The surface that this nanobody covers lies near the C-terminus of its target, an integrase DNA-binding domain-containing protein from Enterobacteriaceae, and consists mainly of a helix and the tail that follows it. All structures and binding effects described here come from computation, not experiment.

Target sequence: MGPTTKGPKTEGPKMAKIAKKLTDTEIKSTKPADKEINLFDGDGLILRIAPLSKRGKKNWYFRYAVPVTKKRTKVSLGTYPHLTLARARALRDEYLSLLANGIDPDLLPVD

Starting nanobody: QVQLQESGGGLVQAGGSLRLSCAASGQTSSIEYMGWFRQAPGKEREFVALIQWRRGNTYYADSVQGRFTISRDNAETTVYLQMNSLKPEDTAVYYCAAIPRDSRRGGRFYFYWGQGTQVTVSS

A model of the two together, with the target as the first chain:
């Protein structure tokens, strides 16, 4: 295994999608399909596009680990385009700040 | 712009009680939440309790629910933590925190912290 990394933790081409930030163009151009589509903005922010069978509704979620239990969970932030990309990012950043201070966002809603 | 001063820490036997106090000074009219966090040696700082200043809503970590009570004195801008039925696992440095209404910077909260007060619970 000289200089080449190998093993289950190598994250070749699929790692690019995890790091890429969304754009409004990408969101608007992504059409619903037969299966749910998840678009990732990073840092826990996800836009979920429902299947065609559910009219392709676009809903924002924030996914995180609960501070004490470390259990992964998610909370709904609102629907696109009512909740814009910029506003969803602002909510995600507020929740990240709470997590950085050990507070579960679900415990203490941000008004 | 906000200064926090904790007091009331000390040594107590398991099953005993302590009451922590935290007085805020400076631009305290902007505070939305005050409360308590703790840090045991080798562990991350963890949430204990918060009180929403104007509405009076209280929030507790599961590990202290039913044993600890957070309260406030509006006249002095002071928050209290009554700690009952103390366990050795409650041993930590307890930090007072204040969260202003306009603490956001780029969509993030900014906290004011006190210096910490030691609580030690012996068996």
């Amino acid at each position: 295994m000289g200089p080449t990394t190998k093993g289950p933790k190598t994250e070749g081409p699929k790692m690019a999608k995890i790091a890429k930030k969304l754009t409004d163009t990408e969101i608007k151009s992504t059409k619903p399909a037969d299966k749910e589509i998840n678009l990732f903005d990073g840092d826990g922010l996800i836009l979920r596009i429902a299947p065609l069978s559910k009219r392709g509704k676009k809903n924002w979620y924030f996914r995180y680990a609960v501070p004490v239990t470390k259990k992964r969970t998610k909370v709904s932030l609102g629907t696109y385009p009512h909740l814009t990309l910029a506003r969803a990012r602002a909510l995600r950043d507020e929740y990240l700040s709470l997590l950085a201070n050990g507070i579960d966002p679900d415990l203490l809603p941000v008004d | 712009q906000v200064q926090l001063q904790e007091s009331g820490g000390g040594l107590v036997q398991a099953g005993g009680s302590l009451r922590l106090s935290c007085a805020a000074s400076g631009q305290t009219s902007s505070i939305e939440y005050m409360g308590w966090f703790r840090q045991a040696p080798g562990k991350e700082r963890e949430f204990v309790a918060l009180i929403q200043w104007r509405r009076g809503n209280t929030y507790y970590a599961d590990s202290v629910q039913g044993r600890f009570t957070i309260s406030r004195d509006n006249a002095e801008t002071t928050v209290y933590l009554q700690m009952n039925s103390l366990k050795p696992e409650d041993t930590a440095v307890y930090y007072c925190a204040a969260i202003p209404r306009d603490s956001r910077r780029g969509g993030r909260f900014y906290f004011y912290w006190g210096q910490g007060t030691q609580v030690t619970v012996s068996s």

Residues are numbered sequentially along each chain, with no antibody scheme. Each candidate adds mutations to the template, the best nanobody so far, and is compared with it. The first template is the starting sequence, which the model cannot place on the target with confidence.

What does F109Y+F111H in CDR3 do?

Result: The candidate ranks worse and is dropped. Both mutations make an aromatic side chain more polar, but neither design has a reliable pose, so contacts cannot explain the decline.

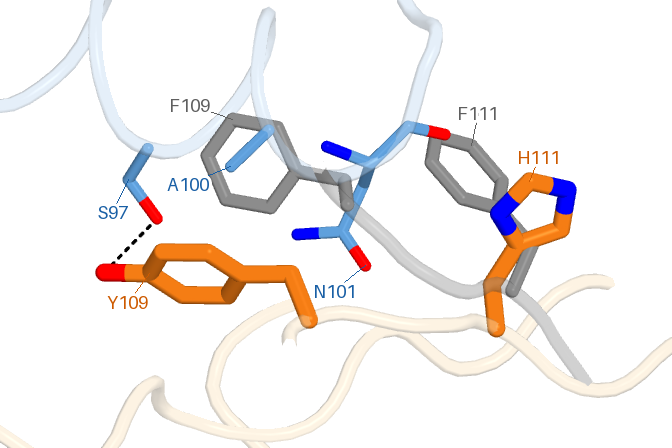
F109Y+F111H near target S97, A100 and N101, with the old binder laid onto the new pose; old side chains are gray, new ones orange and target residues blue. In every panel, a dashed line is a polar contact in that particular model; the text counts only contacts that most of the models share.

How does L50Y+G107E, spanning CDR2 and CDR3, compare?

Result: By the model, this candidate is less likely to bind, and the template stays. A phenol ring replaces leucine and an acid replaces flexible glycine. The pose remains uncertain, and the two effects cannot be separated.

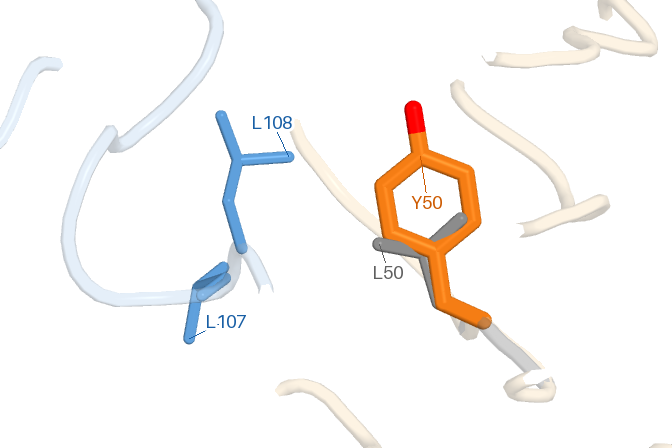
L50Y near target L107 and L108, with the old binder laid onto the new pose.

What follows from G107F+F109L in CDR3?

Result: It ranks about level with the template and is not kept. Adding a ring at one position while removing one nearby still yields no dependable placement.

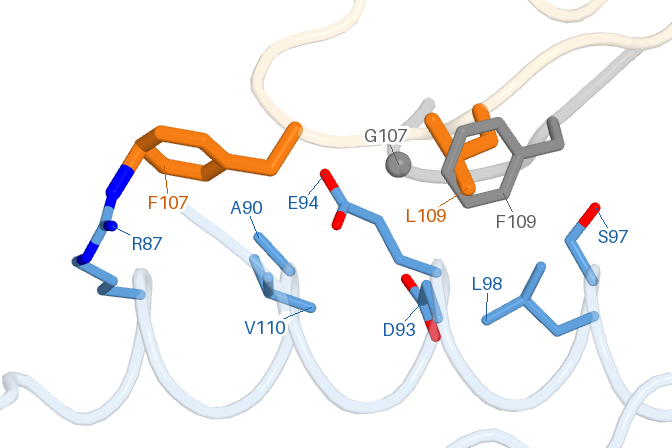
G107F+F109L with target R87, A90, D93, E94, S97, L98 and V110.

What about F111H alone?

Result: The mutation is expected to reduce affinity and is discarded. There are no trustworthy contacts to compare, but the outcome suggests that binder position 111 prefers a nonpolar side chain to histidine.

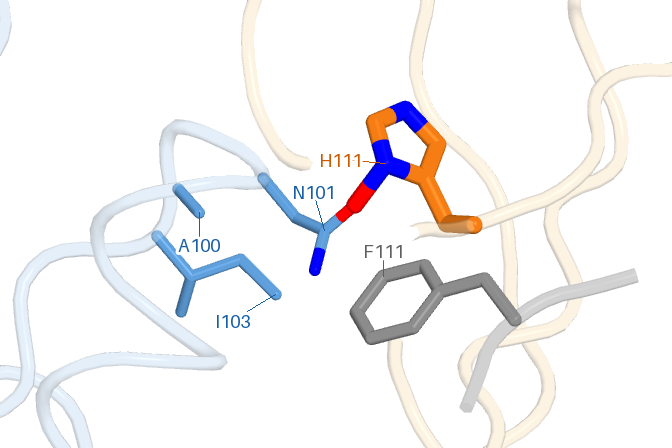
F111H near target A100, N101 and I103.

How does L50F in CDR2 fare?

Result: L50F is predicted to stabilize the complex, and the candidate becomes the template. A credible pose emerges, with binder F50 resting against target L108. A broad, nonpolar ring probably covers this hydrophobic part of the tail better than leucine does.

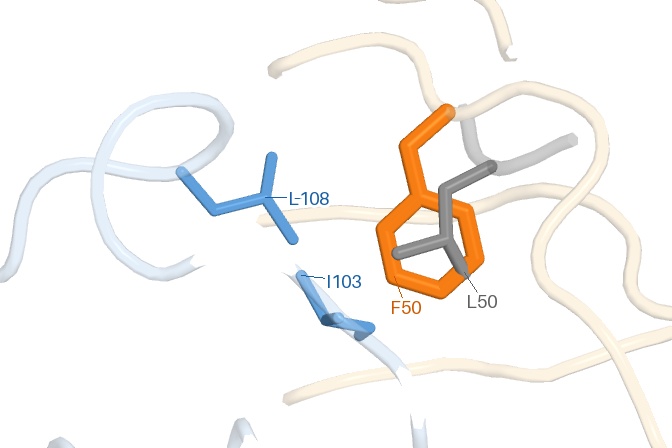
L50F beside target I103 and L108.

What is the effect of Y59R+F109L+F111V?

Result: The candidate is superior by the score, and all three mutations carry forward. In CDR2, binder Y59 lay against target L107, L108 and P109. R59 keeps L107 and P109 and adds a hydrogen bond to the backbone of target D106. Arginine suits such a spot, with a hydrocarbon stem for packing and a tip that donates hydrogen bonds.

In CDR3, binder L109 retains the contact with target E94 and the backbone hydrogen bond to S97, but gives up L98 and V110. Binder V111 meets target N101 and I103, as F111 did. The pose shifts, bringing binder Y33 onto target P109 and binder F50 onto L107 and P109. This comparison alone cannot divide the credit.

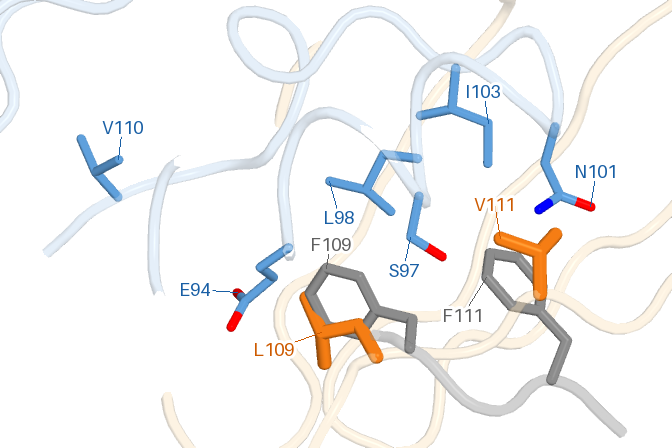
F109L+F111V with target E94, S97, L98, N101, I103 and V110.

Where does F50L+N57T+R59Y, all in CDR2, stand?

Result: It ranks worse, so the template is unchanged. Binder F50 spanned target I103, L107, L108 and P109, whereas leucine only grazes L107 and L108. T57 loses the hydrogen bond that N57 made to the backbone of target V110, and Y59 holds only target P109. A new salt bridge between framework E44 and target K70 apparently fails to offset the thinner CDR2 interface.

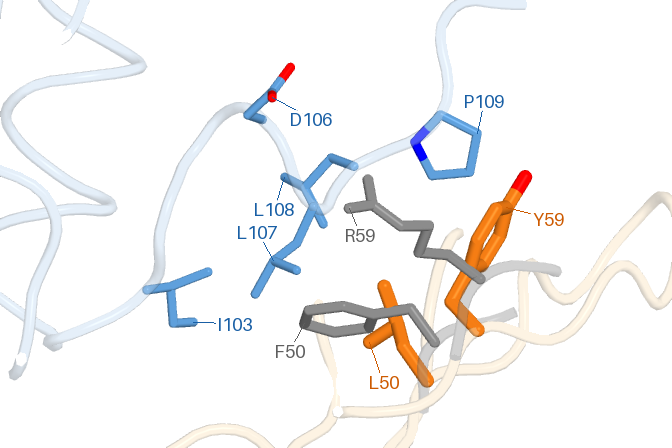
F50L+R59Y with target I103, D106, L107, L108 and P109.

And R59Y by itself?

Result: This reversion is predicted to destabilize the complex and is set aside. Tyrosine still touches target P109, but the D106 hydrogen bond and L107 packing disappear. As the pose shifts, binder F50 and Q52 leave target P109, and binder N57 loses its backbone partner. The inference is that R59 helps hold CDR2 in position along the tail.

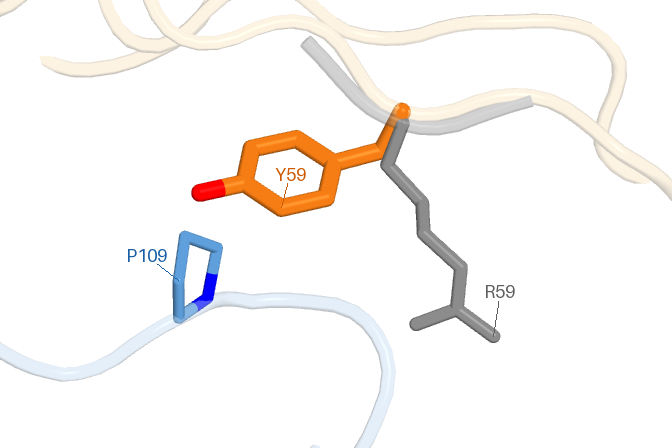
R59Y beside target P109, with the old binder laid onto the new pose.

What happens with L109H+V111E in CDR3?

Result: The model finds this candidate far less likely to bind, and it is dropped. In the template, binder L109 touches target E94 and V111 touches target N101 and I103; the candidate has no reliable pose. Burying a charge against I103 is a plausible cost, though the histidine may contribute too.

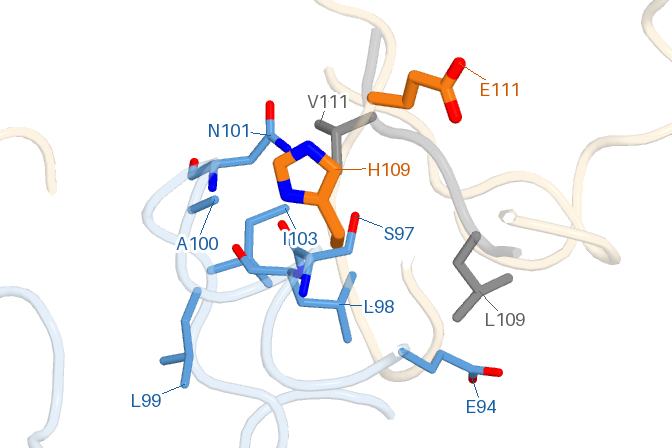
L109H+V111E laid onto the template's pose, with target E94, S97, L98, L99, A100, N101 and I103.

How does F50Y+I99T+V111D perform?

Result: It is expected to reduce affinity sharply, and the template stands. The model can no longer place the nanobody confidently. Each mutation adds polarity at a hydrophobic contact: binder F50 on the tail, CDR3 residue I99 on target L98, and binder V111 on target I103. Polar groups would have to shed water to sit there, which could explain the loss without singling out one mutation.

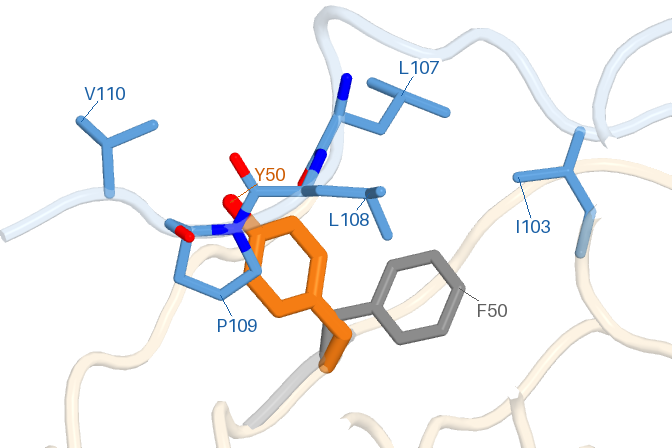
F50Y laid onto the template's pose, with target I103, L107, L108, P109 and V110.

What comes of Y33F+I99L+L109K?

Result: This candidate is inferior by the score and goes no further. In CDR1, F33 keeps target L108 and P109 and adds V110, while binder L99 adds target I103 to L98. Binder K109 touches target E94 without forming a salt bridge, and the backbone hydrogen bond to S97 is lost. Binder Q52 and N57 also lose hydrogen bonds to the tail. Extra packing thus does not guarantee a better prediction.

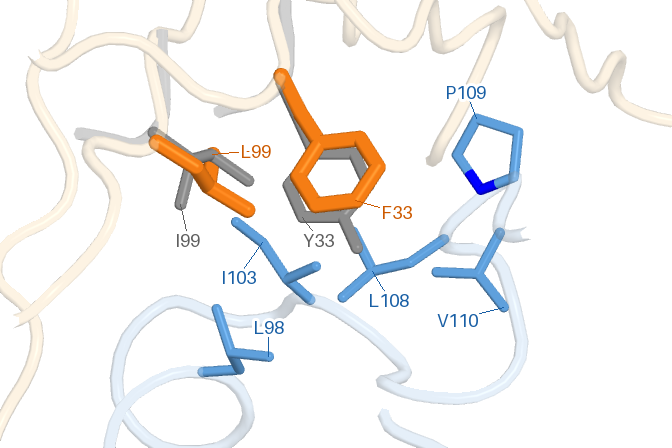
Y33F+I99L with target L98, I103, L108, P109 and V110.

What does D102G+L109F+V111F in CDR3 bring?

Result: It ranks far worse and is discarded. Binder D102 had no persistent target contact, while L109 and V111 lay against the helix and target I103; now the whole pose is uncertain. Both phenylalanines were present in an earlier template with a credible pose, so bulk alone is an incomplete explanation. Glycine may also loosen the loop.

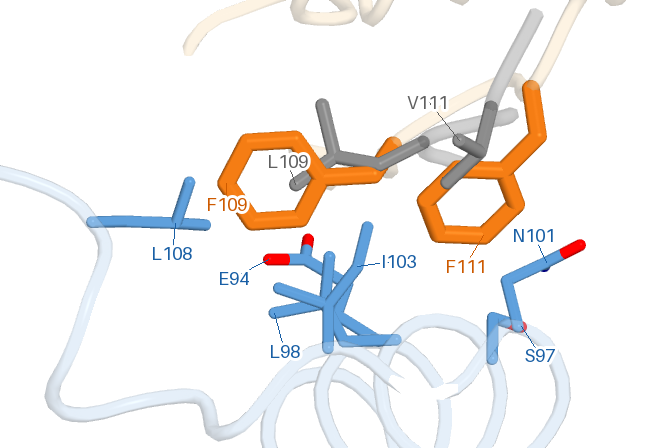
L109F+V111F with target E94, S97, L98, N101, I103 and L108.

How does Y33F+I51P measure up?

Result: Predicted affinity is essentially unchanged, and the template is retained. Binder F33 covers target L108 and P109 just as tyrosine did, suggesting that the hydroxyl is dispensable. In CDR2, proline loses the faint contact between I51 and target P109. The pose shifts, and binder F50 loses target I103 and P109 while E44 gains target V68 and K70, so gains and losses may cancel.

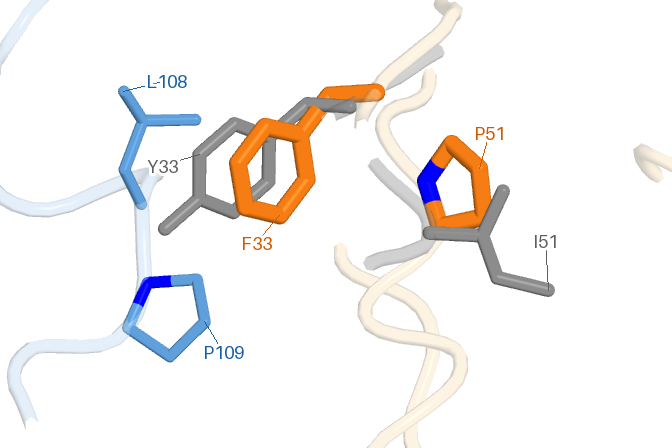
Y33F+I51P beside target L108 and P109.

What is the outcome of Y33F+P100V?

Result: The pair is expected to enhance affinity greatly, and this candidate becomes the template. Binder F33 keeps the same partners, target L108 and P109, and CDR3 position 100 makes no lasting contact before or after. Binder N57 gains packing on target P109 but loses its hydrogen bond to V110, and binder Q52 lets go of target P109 and D111. These contacts do not explain so large a gain. Removing proline might let CDR3 adopt a better shape, but neither mutation is tested alone.

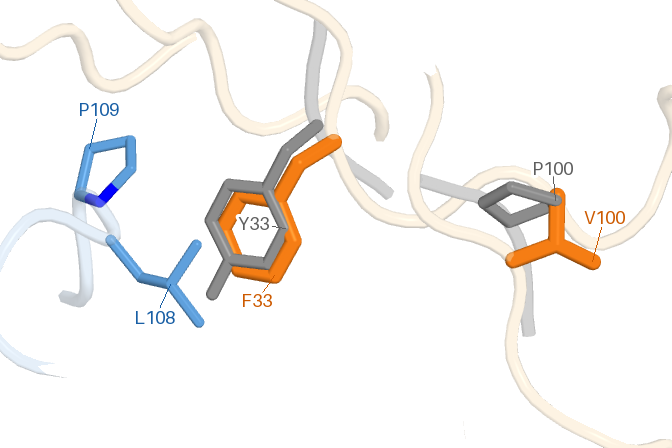
Y33F+P100V near target L108 and P109.

What does R59Y+L109F do to this template?

Result: It is predicted to destabilize the complex severely and is rejected. Binder Y59 again keeps only target P109, losing D106 and L107. Binder F109 touches target E94 and L98, as leucine does in this template, and adds a backbone hydrogen bond to S97. Framework W113 leaves target I103. The loss of arginine probably contributes, given the earlier R59Y outcome, but the share due to L109F is unknown.

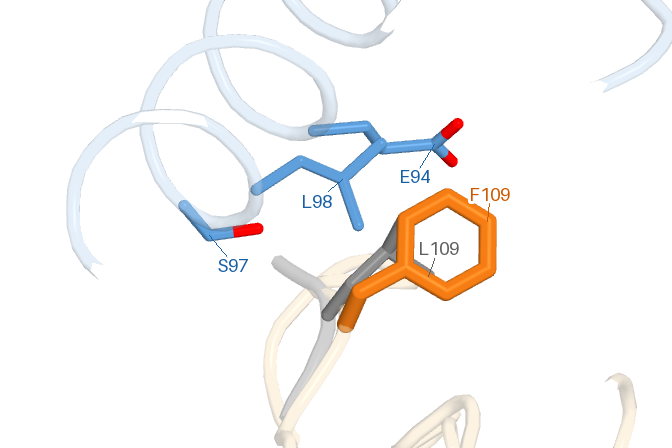
L109F with target E94, S97 and L98.

How does R59I compare?

Result: By the model, the candidate is much less likely to bind, and the template remains. Isoleucine only brushes target L107, loses P109 and has no side-chain donor for the D106 backbone. Binder F50 and N57 also come off target P109, and binder I99 trades target L98 for L108. Hydrophobicity alone seems insufficient at a position where arginine supplies both reach and a hydrogen bond.

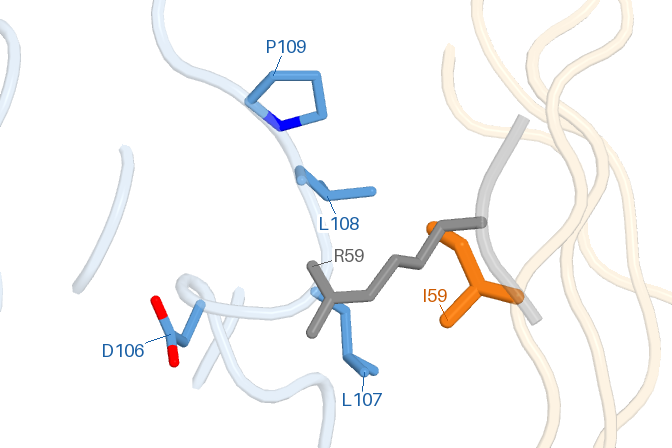
R59I with target D106, L107, L108 and P109.

The best design overall carries Y33F+L50F+Y59R+P100V+F109L+F111V. It ranks far better than the start, and its predicted interface is moderately confident.

Final nanobody: QVQLQESGGGLVQAGGSLRLSCAASGQTSSIEFMGWFRQAPGKEREFVAFIQWRRGNTRYADSVQGRFTISRDNAETTVYLQMNSLKPEDTAVYYCAAIVRDSRRGGRLYVYWGQGTQVTVSS

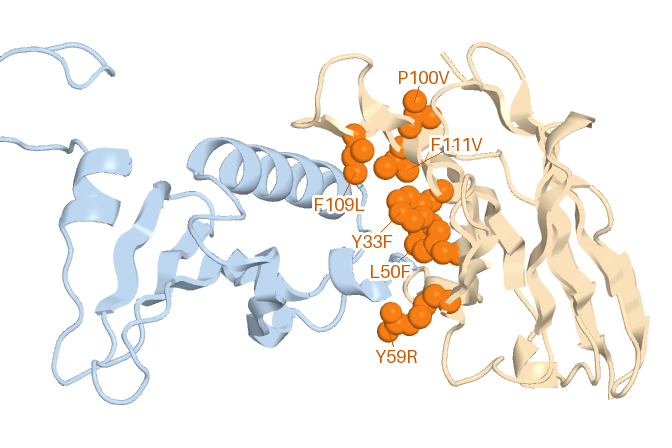
The final complex, with the target pale blue, the binder pale orange and the side chains that differ from the start as orange spheres.

For this target, the predictions favor nonpolar coverage of I103, L107, L108 and P109. Binder F50 touches all of them, supported by F33 and framework residues F37, F47 and W113. Binder position 59 does best with arginine, which packs along the tail and hydrogen-bonds to the target D106 backbone. In CDR3, the favored arrangement has hydrophobic I99 and L109 against target L98, V111 against target N101 and I103, and V100 making no steady contact.

Charged partners complete the modelled interface: binder R101 pairs with target E94, and binder R55 with target D111, which also accepts a hydrogen bond from binder N57. Neither salt bridge is tested directly.

The predictions argue against leucine at binder position 50, tyrosine or isoleucine at 59, and histidine at 111. Acids at 111 and polar replacements at 50, 99 or 109 also look unfavorable, though they appear only in combinations. A salt bridge from binder E44 to target K70 recurs in candidates that fail to improve, so it seems a poor trade for close packing on the tail.